Designing a minibinder against ribosomal protein uS7

A tryptophan at the very end of the target's chain marks one edge of this site, which continues over an aromatic loop, a short stretch of helix and a pair of strands. The target is bacterial uS7, a protein of the small ribosomal subunit.

Target sequence: MPRKGHVRKRDSLLDTRFGNLAVTKFINKVMLDGKKSTAEKIVYEALDKAAEKLGVEPIEVFNKAMENVKPLVEVRSRRVGGATYQVPVEVAPARAQALAIRWIISYSRGKKGMPMNERLSREFIDAYKGEGSSIKKREDTHKMAEANRAFAHYRW

The starting binder has 83 residues and meets the site with its second and third helices.

Starting sequence: DEYERIKKLLEENIKKLKELLKKVREKMKSGDYKSKKEIENKEMFTKVLLYYGYFGRYLLKKGNYEKVLEIIKWIDKQIKKLQ

Predicted complex (target, then binder):
């Protein structure tokens, strides 16, 4: 068994199964009270359940669900001349990933009457198919940006 | 075709906005302005226009030509005011 005080290896910073940075970030956002091994188990079980139902590999479930949920545009506040404007902006890749992770987790936690691995599995399946609460949030985000007509009132 | 015509107009706006933003930032660095608040507002408003230019690219890909043309016309008007 390893003794205390061993220098940790660099690759122990990634998830133990896929060695994937995005999966690692997802697990870290699921984690409560520093219980990383518990979060890993929950996420891997969720991906395995979803993969079995979809007939694909677990990492393919994750990658496609994430890509489907990532927003392209959003509305953000900008201050010009003491006034605040709602401006449609493109979403940078890092922020798009962070939003997708946040939405999948938060909507999974909102499900009731089942353990977290089942909540995540259902959200992953829906997102993989282009459906579910996370996809609805993405579409609502896009609709708010597309409905923006405040530019006609902007002044220098 | 209509897509390519609109794309060309939009990209011309974006190019002008990038050039304008560069000039504004050069003036900010050199202190070539009467009011720090005014030049900062000019920079931010130029950035807002550029955001709308990029949003125009998104709308063009979605086929919303009417809104893209509306944005182009508005940006053209603002560029004339800022120069």

All structures and binding effects here come from evaluating computer-modelled interfaces, with nothing measured. Mutations always refer to the binder, and each design is built from and compared with the current lead, initially the starting sequence.

The first design combines Y52V and K67R. Tyr52, in helix 2, lies against target Val87, Pro88, Phe151 and Tyr154 and hydrogen-bonds to Asn148, while Lys67, in helix 3, binds the backbone of Glu146 and Asn148. Predicted affinity is far lower, and no reliable binding mode emerges. Valine probably cannot fill the ring's space, though the arginine may share the blame.

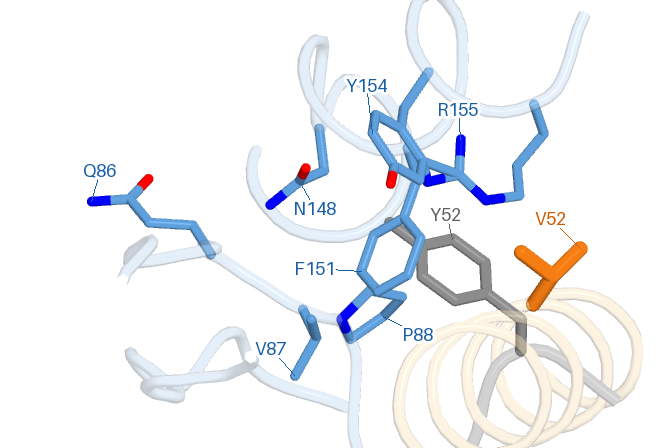
Y52V near target Val87, Pro88, Phe151 and Tyr154, with the old side chain gray, the new one orange and target residues blue. Throughout, dashed lines are the polar contacts of just the one model drawn; the discussion ignores those that don't recur across predictions.

Next come K42E and Y58F, both in helix 2. Lys42 rests on target Trp156, and Tyr58 touches Leu72 and Val73 and hydrogen-bonds to Glu146. Computed binding goes down sharply, leaving the binder's placement uncertain. Either the reversed charge or the missing hydroxyl could be responsible.

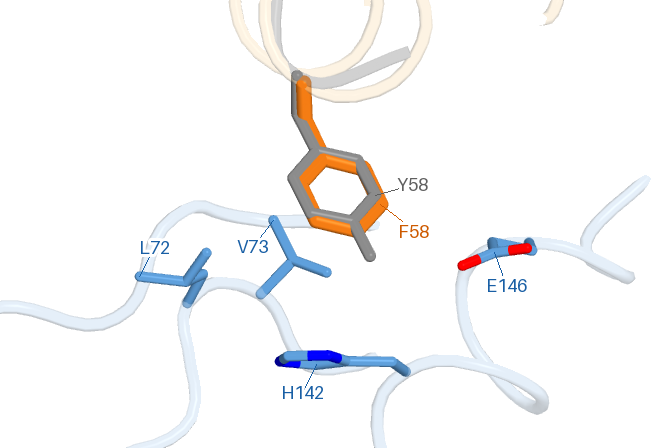
Y58F beside target Leu72, Val73 and Glu146.

Y51E replaces a helix 2 tyrosine that leans on target Arg78, Val87 and Val89. It outperforms in silico by a wide margin and becomes the current lead. Glu51 forms a salt bridge with Arg78 and still touches Val89. Binder Val48 also reaches Arg78, while Lys42 slips from Trp156. An opposite charge apparently suits the arginine better than a ring does.

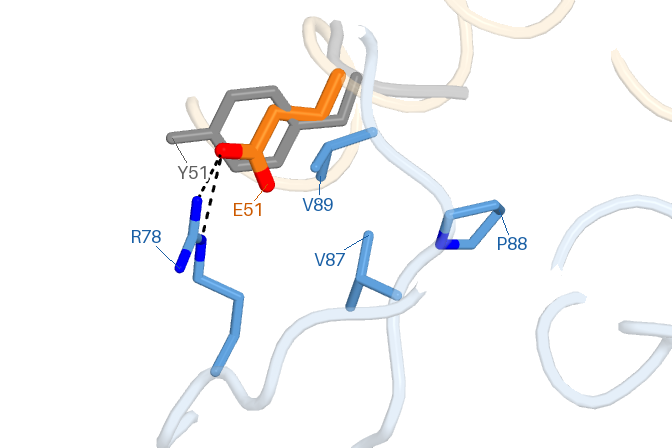
Y51E with target Arg78, Val87 and Val89.

Y52P changes only the tyrosine that sits between target Pro88 and Phe151. The mutation is predicted to destabilize the complex severely, and the model finds no convincing arrangement. Proline removes the ring and lacks the backbone NH a helix needs, so both packing and fold may suffer.

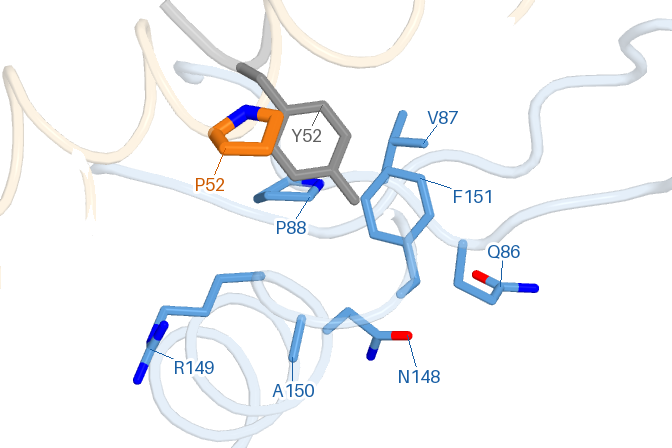
Y52P among target Val87, Pro88, Asn148 and Phe151.

Y54R and Y58V alter helix 2 tyrosines, the first lying on target Glu90 and the second on Leu72, Val73 and Glu146. Predicted affinity decreases steeply. Arg54 only grazes Glu90, despite their opposite charges. Val58 touches Val73 and Glu90 but gives up Leu72 and Glu146, a plausible cost, although the mutations cannot be separated.

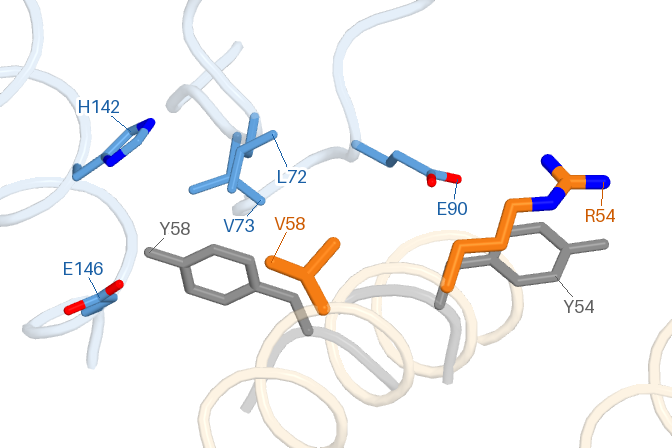
Y54R and Y58V near target Leu72, Val73, Glu90 and Glu146.

Another design pairs K42E with E51K. Lys42 now just brushes target Trp156, and Glu51 holds the bridge to Arg78. This one underperforms badly in silico and yields no trustworthy complex. Lysine facing arginine should be repulsive, but K42E, present in an earlier loser too, may contribute.

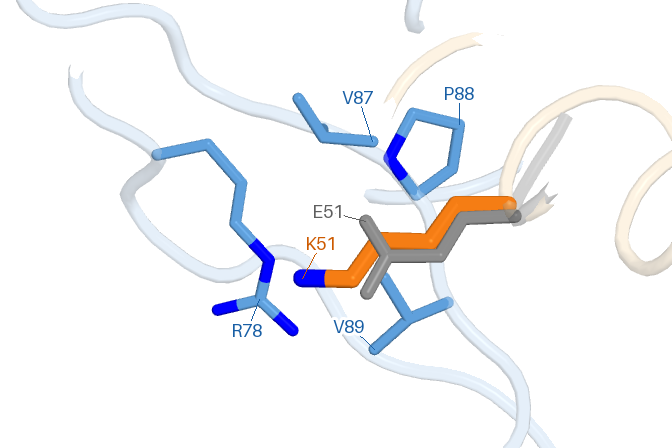
E51K, overlaid on the earlier design's pose, with target Arg78 and Val89.

Y52I and F55N remove Tyr52 from its hydrophobic cleft and helix 2's Phe55 from target Pro88 and Ala145. Computed binding goes far down, with no dependable docking position. A branched aliphatic and a small amide are probably poor substitutes for rings on this nonpolar surface.

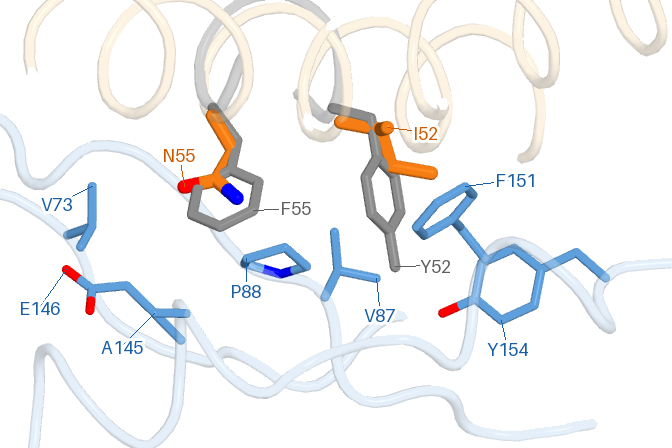
Y52I and F55N, overlaid on the earlier design's pose, near target Pro88, Ala145 and Phe151.

F55L changes that phenylalanine over target Pro88 and Ala145 by itself. Predicted affinity is much lower. Leu55 keeps Pro88 but misses Ala145, and target Val87 loses binder Tyr52 while gaining Glu51. Hydrophobicity alone seems insufficient here, and the ring's reach probably matters.

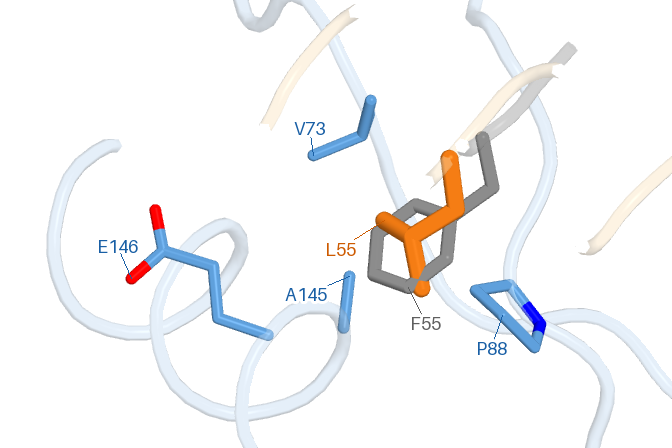
F55L next to target Pro88 and Ala145.

E51M and E70L remove two acids, the partner of target Arg78 and a helix 3 residue touching Phe151. The pair is predicted to destabilize the complex greatly. Met51 lies on Val87 and Val89 without a salt bridge, and Leu70 hardly reaches Phe151. Binder Val48 also loses Tyr154, and Lys67 its bond to Asn148. The missing bridge is a likely contributor.

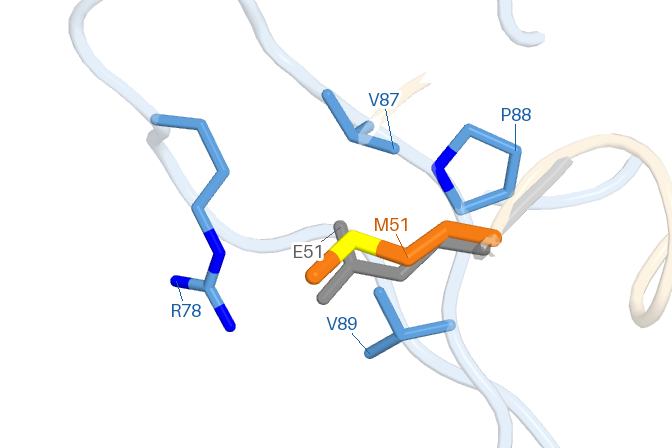
E51M with target Arg78, Val87 and Val89.

E70T and I71V shorten neighbors in helix 3 that both touch target Phe151. Predicted affinity decreases markedly. Both new residues still meet Phe151, and binder Val48 loses Tyr154. Looser packing is possible, but the contacts do not explain so large a drop.

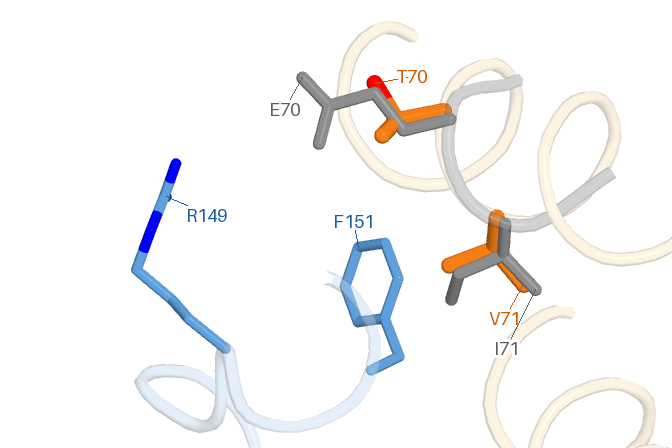
E70T and I71V beside target Arg149 and Phe151.

N41F replaces a helix 2 asparagine that hydrogen-bonds to the backbone of target Gly81 and touches Trp156. Computed binding is essentially unchanged, so the current lead stays. Phe41 covers Val80, Gly81 and Trp156, and binder Gln78 and Lys81 also engage Trp156. The added contact may simply offset the lost bond.

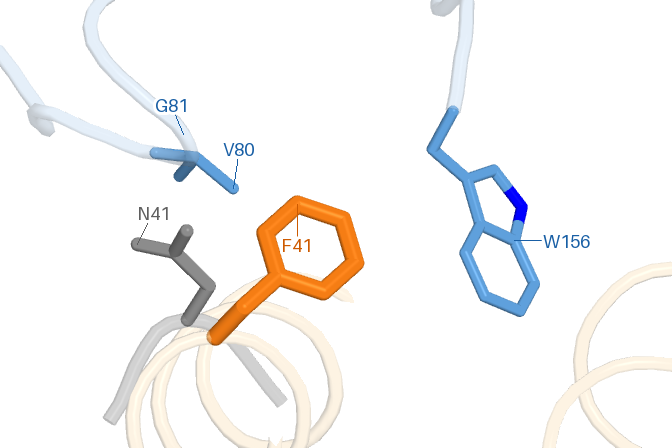
N41F near target Val80, Gly81 and Trp156.

E51F with Y52L swaps out both the partner of target Arg78 and the ring beside Phe151. The design underperforms heavily in silico, and its position on the target is unresolved. Moving the ring one residue along evidently does not make up for losing the acid and the original ring together.

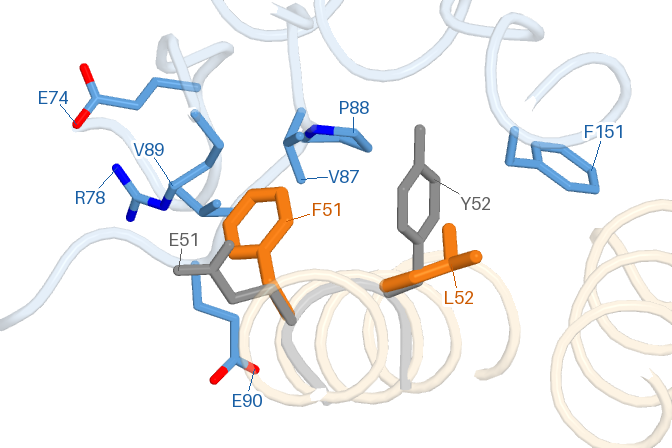
E51F and Y52L, overlaid on the earlier design's pose, near target Arg78, Val87 and Phe151.

Y52I and F55L put aliphatic side chains in place of the rings that meet at target Pro88. Predicted affinity is far lower, again without a credible binding mode. F55L is costly even alone, so isoleucine's share is unclear.

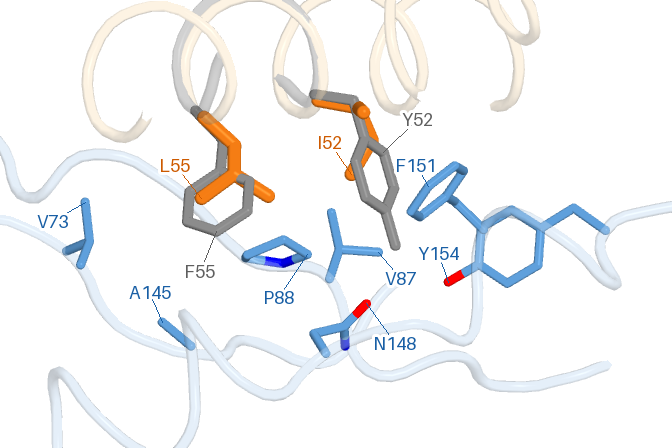
Y52I and F55L, overlaid on the earlier design's pose, around target Pro88, Ala145 and Phe151.

Y52F comes with K81E. Tyr52's hydroxyl can account for its bond to target Asn148, while Lys81, in helix 3, has no lasting target contact. Predicted affinity increases, and both mutations pass into the current lead. Phe52 keeps Val87, Pro88, Phe151 and Tyr154 without the hydrogen bond, and Glu81 skims Trp156. Binder Lys42 regains Trp156, Phe45 adds Arg155 and Glu51 adds Val87, while Val48 and Trp74 leave Tyr154. The hydroxyl looks dispensable, but neither mutation can be credited alone.

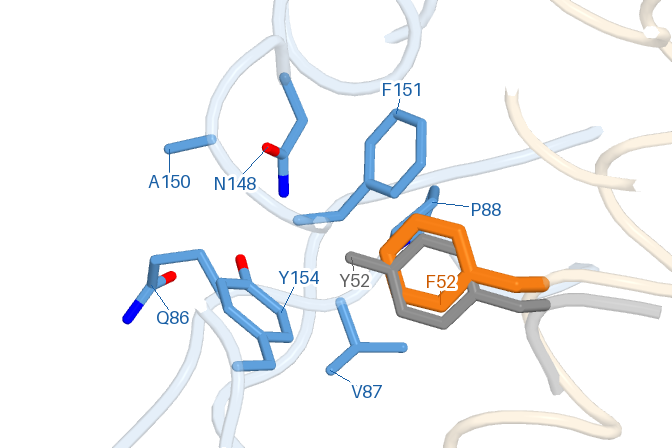
Y52F among target Val87, Pro88, Asn148, Phe151 and Tyr154.

I71L shifts the branch point of a helix 3 side chain resting on target Phe151. Computed binding goes down. Leu71 still touches the ring, but binder Trp74 loses its hydrogen bond to the Phe151 backbone. Isoleucine's shape may help hold that neighbor in position.

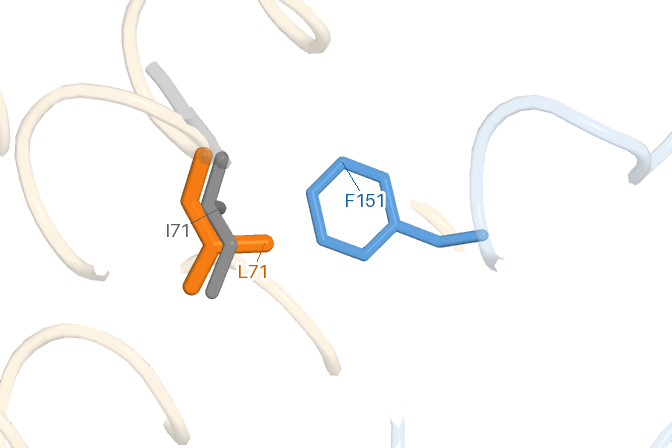
I71L against target Phe151.

In helix 2, M44L and K62L change a methionine on target Val80 and a lysine salt-bridged to Glu146. The design underperforms in silico. Leu44 preserves the Val80 contact, whereas Leu62 scarcely meets Glu146, making the lost charge pair the likelier cause.

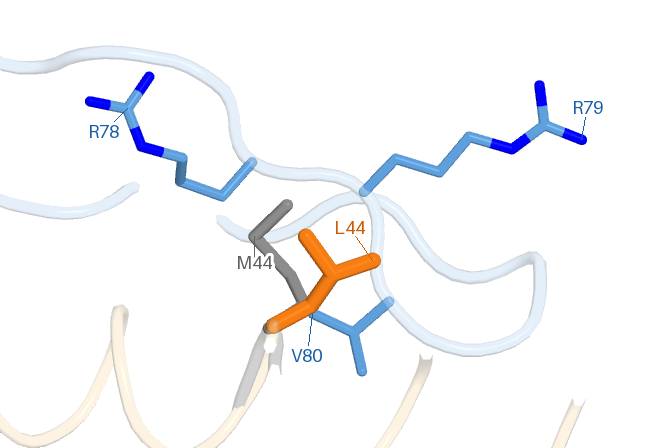
M44L near target Arg78, Arg79 and Val80.

F45L and Y54G remove helix 2 rings, one spanning target Val80, Tyr154, Arg155 and Trp156, the other lying on Glu90. Predicted affinity is lower. Leu45 retains only Trp156, Gly54 has almost no contact, and several neighboring contacts rearrange. Reduced coverage and glycine's poor helix propensity could both contribute.

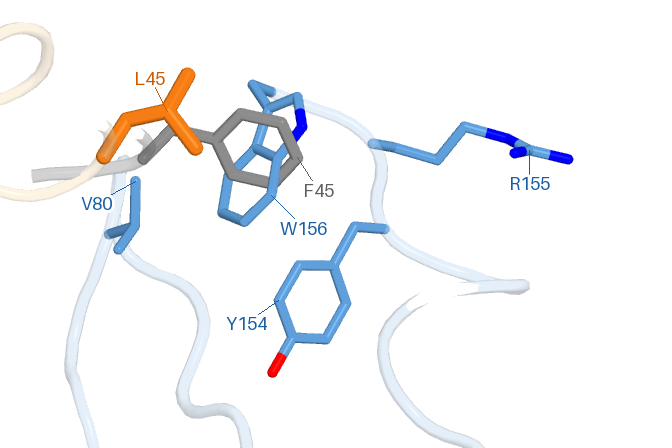
F45L with target Val80, Tyr154, Arg155 and Trp156.

E51A trims the glutamate that bridges to target Arg78 and touches Val87 and Val89. This is predicted to destabilize the complex substantially. The binder adopts a different pose, with Ala51 against Leu72, which suggests that the glutamate helps fix its orientation.

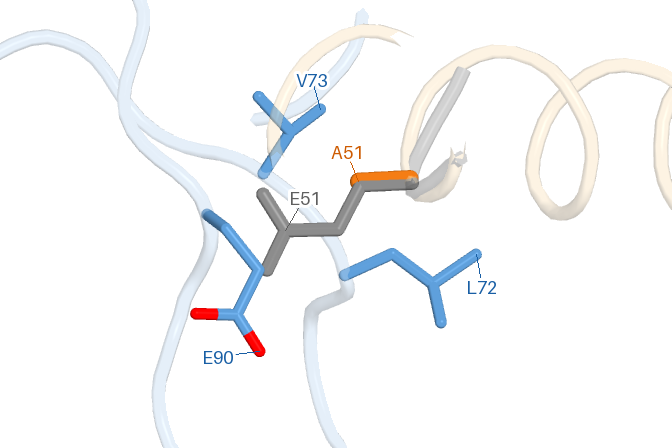
E51A near target Leu72, Val73 and Glu90, with the old binder overlaid on the new pose.

The best design overall carries Y51E, Y52F and K81E. Its interface is confidently modelled, and its predicted affinity is far higher than the starting binder's.

Final sequence: DEYERIKKLLEENIKKLKELLKKVREKMKSGDYKSKKEIENKEMFTKVLLEFGYFGRYLLKKGNYEKVLEIIKWIDKQIKELQ

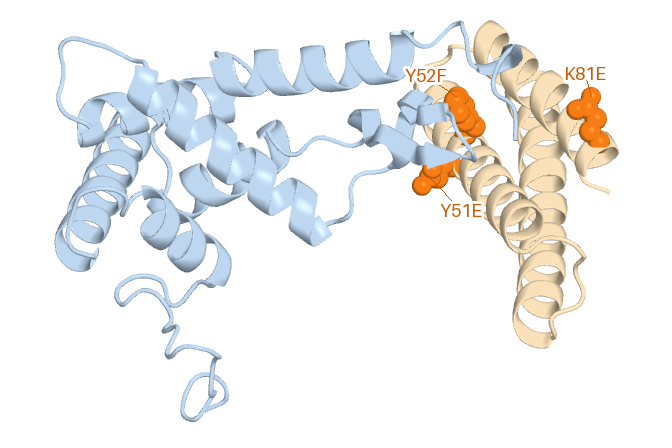
The final complex, with the target pale blue, the binder pale orange and side chains that differ from the start as orange spheres.

For this target, the predictions favor an aromatic core flanked by complementary charges. Binder position 51 wants glutamate facing target Arg78. Position 52 wants a ring between Val87, Pro88, Phe151 and Tyr154, with no need for a hydroxyl, and position 55 wants phenylalanine over Pro88 and Ala145. Isoleucine is preferred at 71, where it and binder Trp74 meet target Phe151.

On evidence from paired mutations only, the predictions also favor keeping binder Phe45 by the target's tail, Tyr54 on Glu90, and Tyr58 and Lys62 at Glu146, while position 41 accepts asparagine or phenylalanine. They argue against a neutral or positive residue at 51, proline at 52, and smaller side chains in place of the central rings, even hydrophobic ones.